# Fitting a minibinder to the strands of a CopG family regulator

A surface made mostly of β-strands poses two chemical problems at once. Its hydrophobic side chains need covering, while any backbone groups buried along the way need hydrogen-bond partners. The site on this bacterial CopG family transcriptional regulator posed both for a 94-residue minibinder. All structures and outcomes here were computed, and none was confirmed by experiment.

Target sequence: MSKHILAILVGKRKETAVNVQKILTGWGCMIKSRLGLHDGTLDKCSESGLIILELVGELEKMEELHRKLELLEDVHAKLVSLTLDK

Starting binder: DDDDEEAIILAAILLVAIAIIYLEENGIEVSDELKLKLDPDAPGSPITATFGDYTLEGFNISFDKETKILYQTIRLPDGEEIPKAAEVDEYRNQ

Predicted complex (target, then binder):
Amino acid sequence: MSKHILAILVGKRKETAVNVQKILTGWGCMIKSRLGLHDGTLDKCSESGLIILELVGELEKMEELHRKLELLEDVHAKLVSLTLDK
Amino acid sequence: DDDDEEAIILAAILLVAIAIIYLEENGIEVSDELKLKLDPDAPGSPITATFGDYTLEGFNISFDKETKILYQTIRLPDGEEIPKAAEVDEYRNQ
């Protein structure tokens, strides 16, 4: 079984998080789940630092989303394929 | 059993994301392929993510369906163990 995961590191500036959300809103049909992390370096009032998406659909579209996120300042995204060995 | 599989899949997703961050923080280029090994026949057994010579493990995995919080302890390649809690939003339910 294969899964596609997009890990997104988002800079601390408020504008950066807004720009990421604008992009993700337009791609919601390809997002099965979103994981939001709390770690020891962030509290609930701070800007999001890490977003993890489980994607569904065409790989070409997933790569397009990856490229759009990579164009943003202070955003780093990595699209990876996972093979689950059951 | 289906509930255990969902928790393990979510844990695998979180483990890979943490692996990516760890590798990049240490200046190691992350490829597009990470190998992940699960053993669903042994609940509570660690899952592993391997990239080159680096291995991370996830264990103590549970998913609370009422709160939508995934719990996992992650062992880094240097042996440090960090507990993580991740809020899970199901964006598409169709």

At the start, the binder's first helix lay across target residues including Ile5, Leu50, Ile52, Val80 and Leu82. Its first strand touched target Leu84, and its sixth paired with the target backbone from Lys32 to Gly36. Each variant was built on, and compared with, the best design so far, called the template.

## L38Y

What L38Y did to predicted binding was reduce it. Binder Leu38, in the first strand, had rested against target Leu84. Tyrosine brought a larger, stiffer side chain with a polar tip, but the variant had no reliable placement on the target, leaving the cause uncertain.

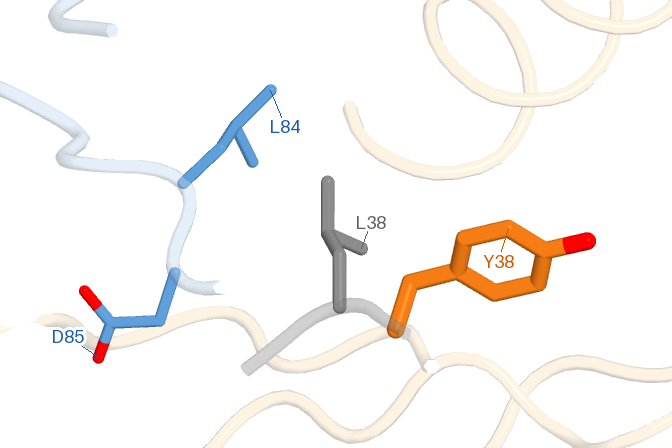
L38Y near target Leu84 and Asp85, with the old side chain gray, the new one orange and target residues blue. The close-ups each come from a single predicted structure, whose polar contacts are dashed; the discussion ignores those that don't recur across predictions.

## D32E

Edited by D32E, the binder was predicted to bind less strongly. Its loop residue Asp32 had only grazed target Ser81, and glutamate kept the charge while adding a methylene. No dependable complex emerged, which such a faint contact did not explain.

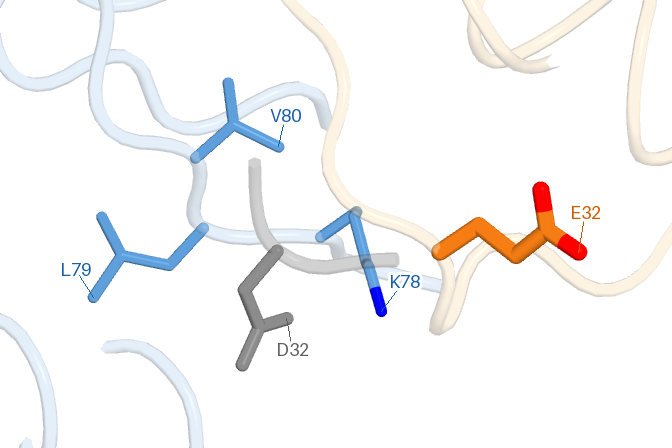
D32E laid onto the template's pose, near target Lys78, Leu79 and Val80.

## A17L, K84R and D89L

These replacements were expected to weaken the complex. On the binder, helical Ala17 had sat against target Ile52, Lys84 had brushed target Asp39, and Asp89 had paired with the backbone of target Arg34. Leucine might have crowded Ile52 or removed a useful charge near Arg34, but the variant's position was too uncertain to tell.

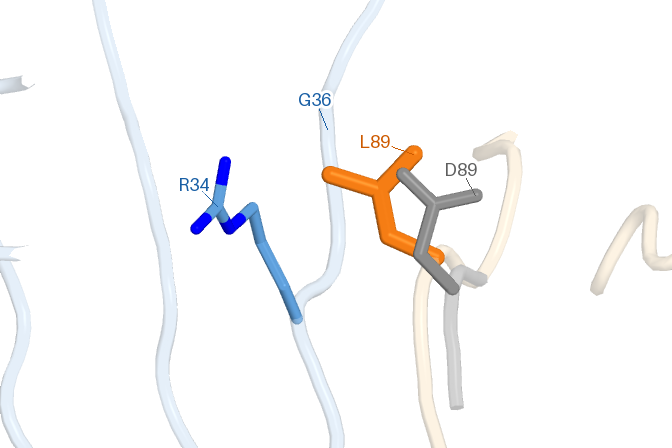
D89L laid onto the template's pose, beside target Arg34 and Gly36.

## A86M

Once A86M was in the sequence, predicted affinity was lower. Binder Ala86, in the sixth strand, had nestled against target Leu35. The methionine variant found no convincing fit, perhaps because the paired strands left room for little more than a methyl group.

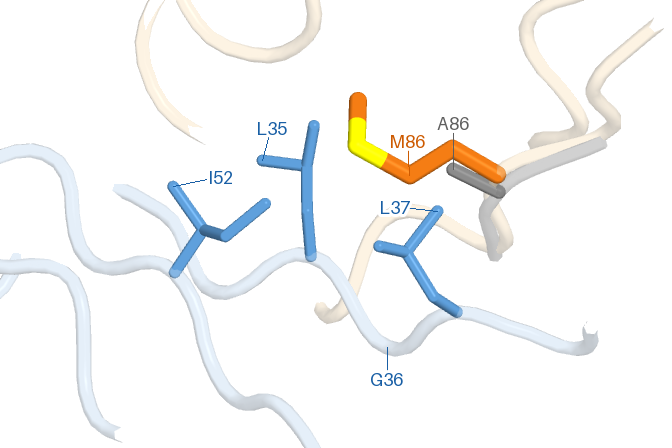
A86M laid onto the template's pose, among target Leu35, Gly36, Leu37 and Ile52.

## L14K, L38V and Y91F

This variant reduced computed binding, and its placement was unreliable. Binder Leu14 had lightly touched target Leu35, Leu37 and Ile52, an oily setting for a lysine. Valine shortened the side chain that had met target Leu84, and phenylalanine removed the hydroxyl from binder Tyr91, beside target Ile31. Any of them could have contributed.

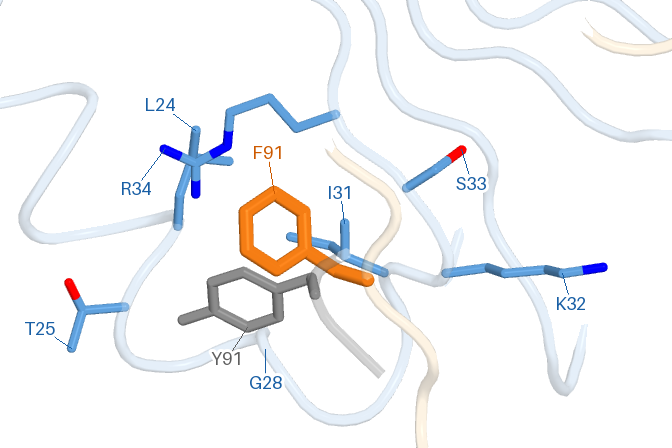
Y91F laid onto the template's pose, near target Gly28, Ile31, Lys32 and Arg34.

## V16Y, V88Y and Y91Q

With these replacements, the binder was expected to hold less strongly. Binder Val16 and Val88 had covered target Leu82 and Leu35, respectively, and tyrosines may have been too bulky there. Glutamine also removed the ring that had met target Ile31. Without a trustworthy complex, these remained guesses.

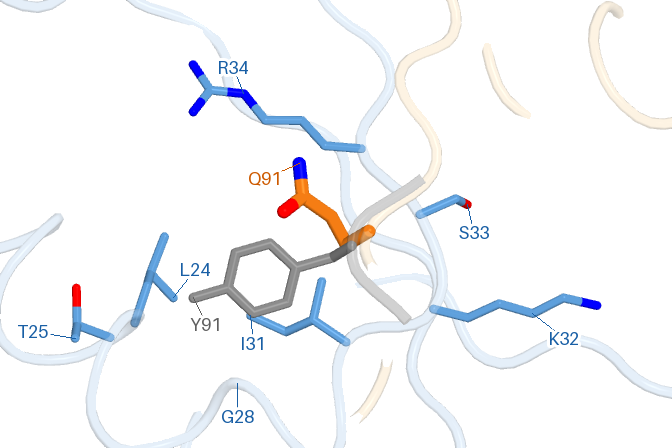
Y91Q near target Gly28, Ile31, Lys32 and Arg34.

## A17Y and R92I

The pair was predicted to weaken the complex, and gave no well-defined arrangement. Binder Arg92 had bonded to target Lys32 through its backbone, which isoleucine could in principle also do. Tyrosine at binder position 17, like leucine earlier, may have crowded target Ile52, though neither was tested alone.

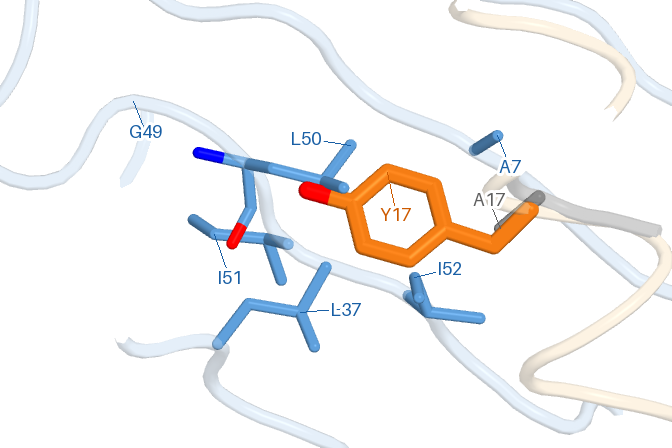
A17Y laid onto the template's pose, near target Ala7, Leu37, Leu50 and Ile52.

## E24Q and L38E

With E24Q and L38E in place, predicted affinity was about the same. The binder lost Glu24's hydrogen bond to target His76 and Leu38's contact with target Leu84, and neither new residue found a lasting partner. Binder Ile13 and Leu34 gained contacts with target Leu35 and Val80, possibly compensating. The starting design remained the template.

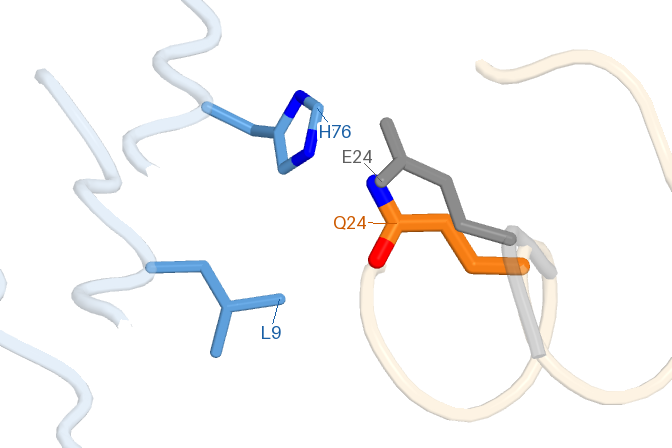
E24Q near target Leu9 and His76.

## D32E, E87D and E90Y

Together, these replacements improved predicted binding. In the binder's sixth strand, Asp87 kept glutamate's backbone bond to target Gly36 and its hydrogen bond and packing with target His38. Tyr90 lay against target Ser33, which glutamate had only skimmed, and binder Ala85 now reached target His38. Closer packing along this strand may have helped.

Binder Glu32 had no stable contact, and D32E alone had fared worse, so the gain probably needed its companions. All three were carried into the new template.

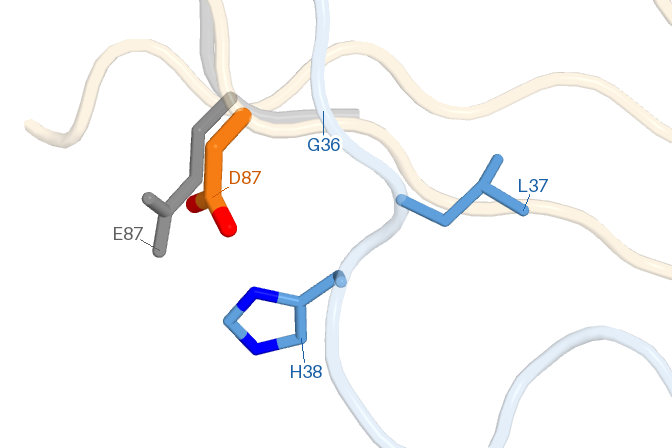
E87D beside target Gly36, Leu37 and His38.

## P40N

Edited by P40N, the binder was predicted to bind far more strongly. Its loop residue Pro40 had made no lasting contact, whereas Asn40 met target Lys86. Farther back, binder Leu34 gained a backbone hydrogen bond to target Thr83, and binder Lys35 settled against that threonine.

Proline restricts the backbone, so replacing it plausibly let the neighboring first strand line up with the target's final strand. This variant became the template.

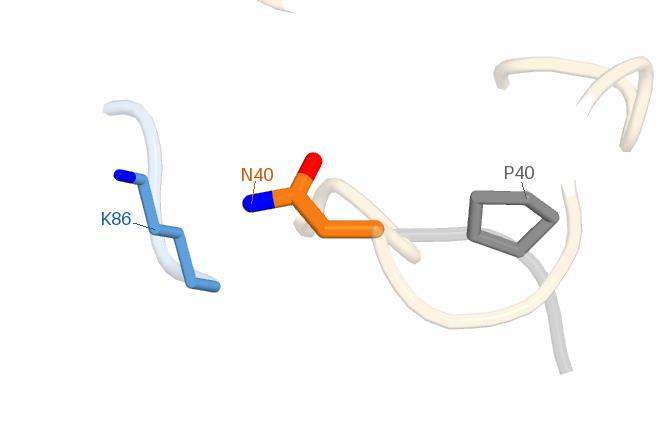
P40N near target Lys86, with the old binder laid onto the new pose.

## A85N

A85N was expected to leave the complex essentially unchanged. Binder Ala85 had by now both packed against target His38 and bonded to its backbone. Asparagine kept only the backbone bond, suggesting that this mattered more than the methyl contact. The template retained alanine.

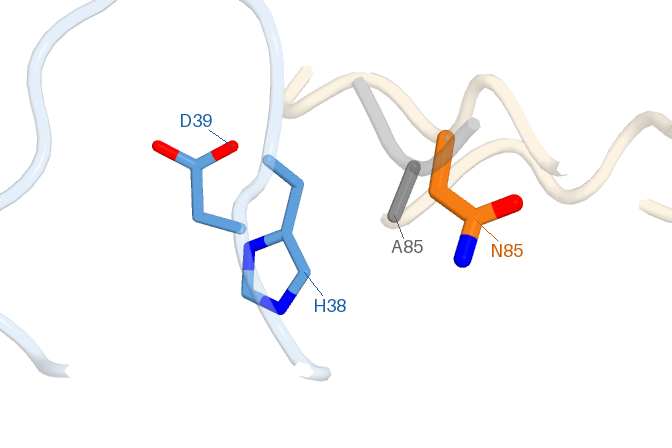
A85N beside target His38 and Asp39.

## L10N and E32V

Once these were in the sequence, predicted affinity was much lower. Binder position 10 only grazed target Leu35 as either residue. Binder Glu32, however, had acquired a backbone bond to target Ser81, and Val32 lost it. Binder Leu34 also lost its backbone bonds to target Ser81 and Thr83. The strand pairing apparently came undone, although a polar asparagine in the helix may have shared responsibility.

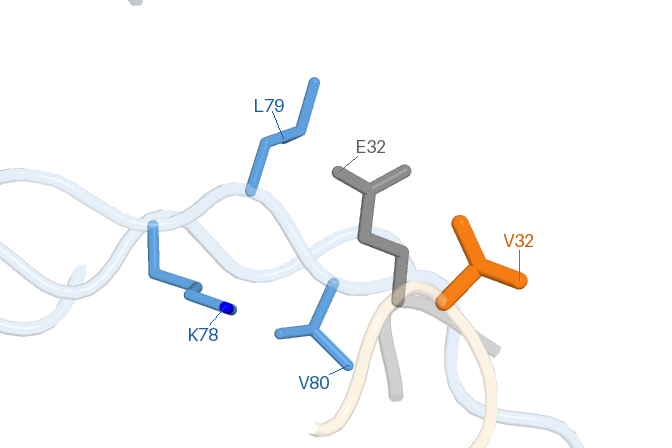
E32V near target Lys78, Leu79 and Val80.

## V16A and L38H

The effect of this pair on computed binding was to improve it. Binder Ala16 only brushed target Ile5 and Leu82, giving up valine's firmer contact with the latter. Binder His38 kept the backbone bond to target Asp85 but left target Leu84, which binder Leu36 now covered.

Binder Ile13 also reached target Leu35, and binder Glu29 formed a salt bridge with target Lys78. Less bulk may have let the surfaces settle together, though neither replacement was isolated. Both joined the template.

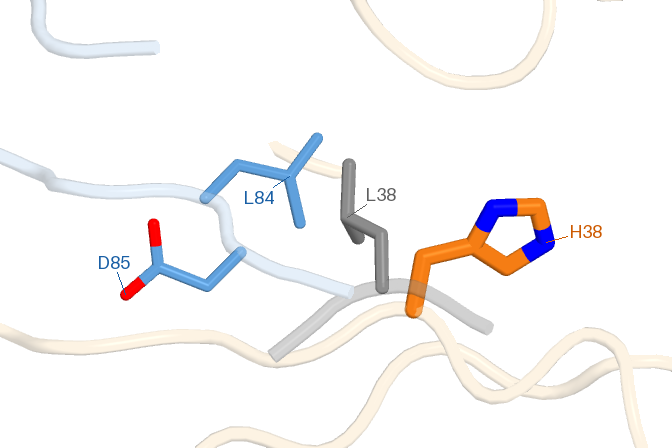
L38H beside target Leu84 and Asp85.

## E32D, H38F and D87E

With these replacements, the binder was predicted to bind less strongly. All three kept their backbone bonds, and binder Phe38 added contacts with target Asp85 and Lys86. Binder Glu87, though, lost its hydrogen bond and packing with target His38. Aspartate may have suited this arrangement better, even though glutamate had made those contacts at the start.

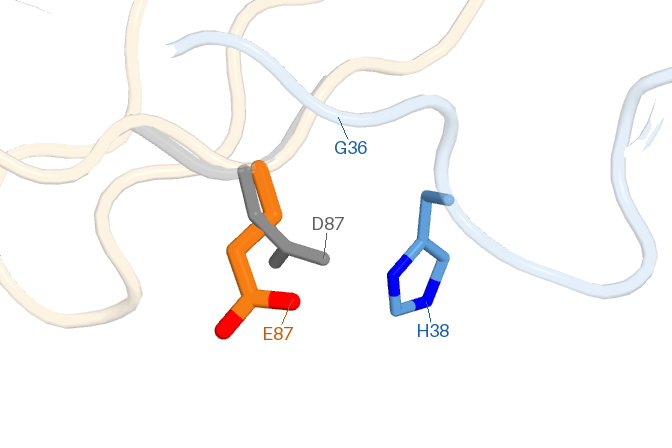
D87E beside target Gly36 and His38.

## H38F and K84V

This pair was expected to weaken the complex. Binder Phe38 leaned on target Leu84, and binder Val84 sat against target Thr41 and Leu42, which lysine had hardly reached. Meanwhile, binder Leu36 lost target Leu84 and binder Ile13 lost target Leu35. The new hydrophobic contacts may simply have displaced better ones.

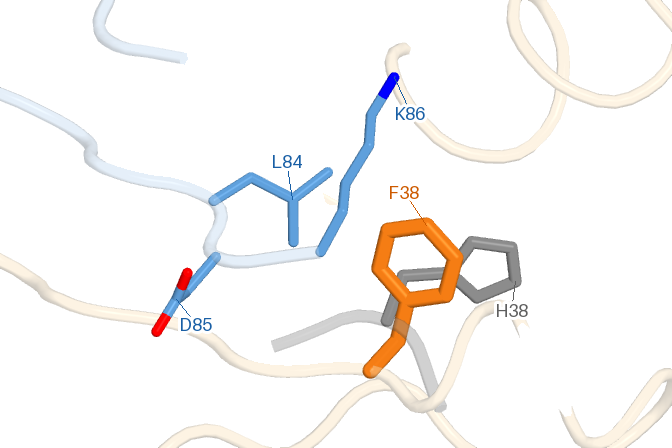
H38F beside target Leu84, Asp85 and Lys86.

## A12E, E29H and L36M

With this trio in place, predicted affinity was far lower. Binder Ala12 had fitted against target Leu84, while the charged Glu12 barely met it. Binder His29 reduced the salt bridge with target Lys78 to a hydrogen bond. Binder Met36 kept its backbone bonds and added target Leu82, but binder Glu32 lost its bond to target Ser81. A carboxylate beside leucine and a missing ion pair were both plausible costs.

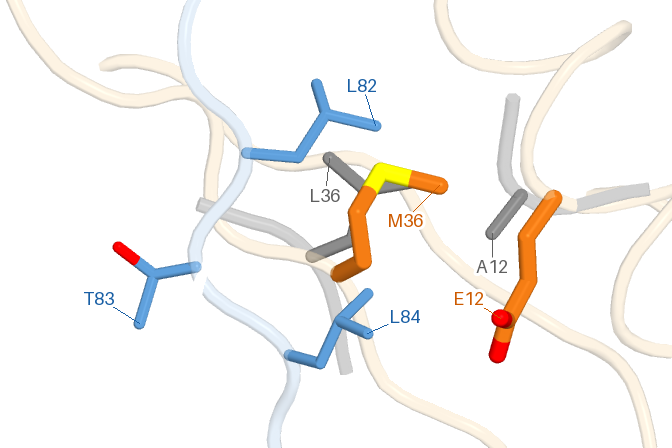
L36M and A12E near target Leu82, Thr83 and Leu84.

## E24N and A86L

These replacements sharply reduced predicted binding. Binder Glu24 had by now formed a salt bridge with target Lys78, which the shorter, neutral asparagine lost. Binder Leu86 gave up alanine's contact with target Leu35 and only grazed target Leu37. As with methionine, crowding seemed likely, though the lost charge could also have mattered.

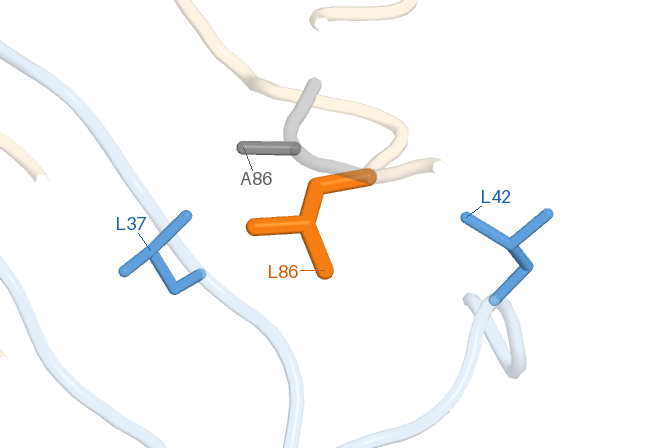
A86L near target Leu37 and Leu42, with the old binder laid onto the new pose.

## K37L, K84Y and D89G

Edited this way, the binder was expected to bind far less strongly. Binder Leu37 touched target Asp85 where lysine had met target Lys86, and binder Tyr84 reached target Leu37 and Leu42. Binder Gly89 kept its backbone bond to target Arg34, but glycine may have loosened the strand. In the helix, binder Ile9 and Ile13 lost target Lys3 and Leu35, hinting at a wider shift.

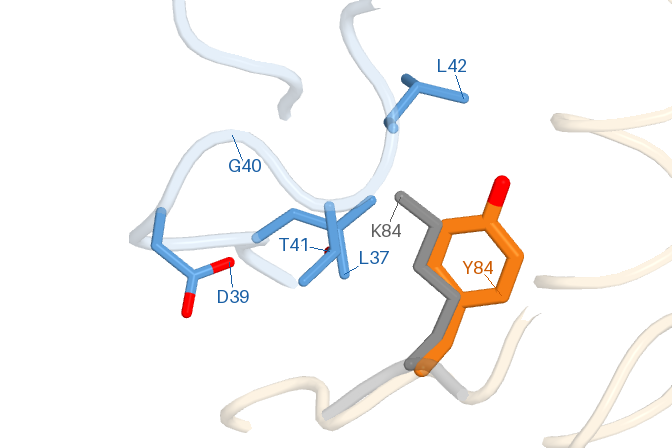
K84Y near target Leu37, Asp39, Thr41 and Leu42.

## What this target wants from a binder

The best design carried V16A, D32E, L38H, P40N, E87D and E90Y. It was predicted to bind far better than the start, with a confidently modelled interface.

Final binder: DDDDEEAIILAAILLAAIAIIYLEENGIEVSEELKLKHDNDAPGSPITATFGDYTLEGFNISFDKETKILYQTIRLPDGEEIPKAADVDYYRNQ

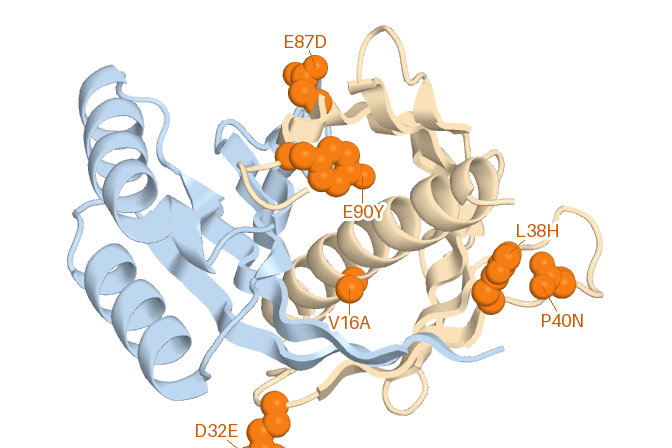
The final complex, with the target pale blue, the binder pale orange and side chains that differ from the start as orange spheres.

The predictions favored backbone pairing on two fronts. Binder residues 32, 34, 36 and 38 followed target Ser81 to Asp85, while binder residues 85, 87, 89 and 91 followed target His38 back to Lys32. Asparagine in place of proline at binder position 40 was the one improvement traceable to a single replacement, although its own contact with target Lys86 did not persist.

They also favored aliphatic cover from the helix, with binder Ile9, Ile13, Ile20 and Ile21 on the target's sheet and small alanines at 12, 16 and 17. Binder Leu36 covered target Leu84, and Ala86 fitted target Leu35. Around this core, binder Glu24 and Glu29 supplied negative charge to target Lys78, Asp87 engaged target His38, and Tyr90 and Tyr91 lay against target Ser33 and Ile31.

The predictions argued against bulk at binder position 86 and tyrosine or phenylalanine at 38. More tentatively, since the evidence came from combined replacements, they disfavored enlarging Ala17, charging position 12 or removing the acids facing target Lys78. Extra hydrophobic contact was a poor trade when strand pairing or helix packing slipped with it.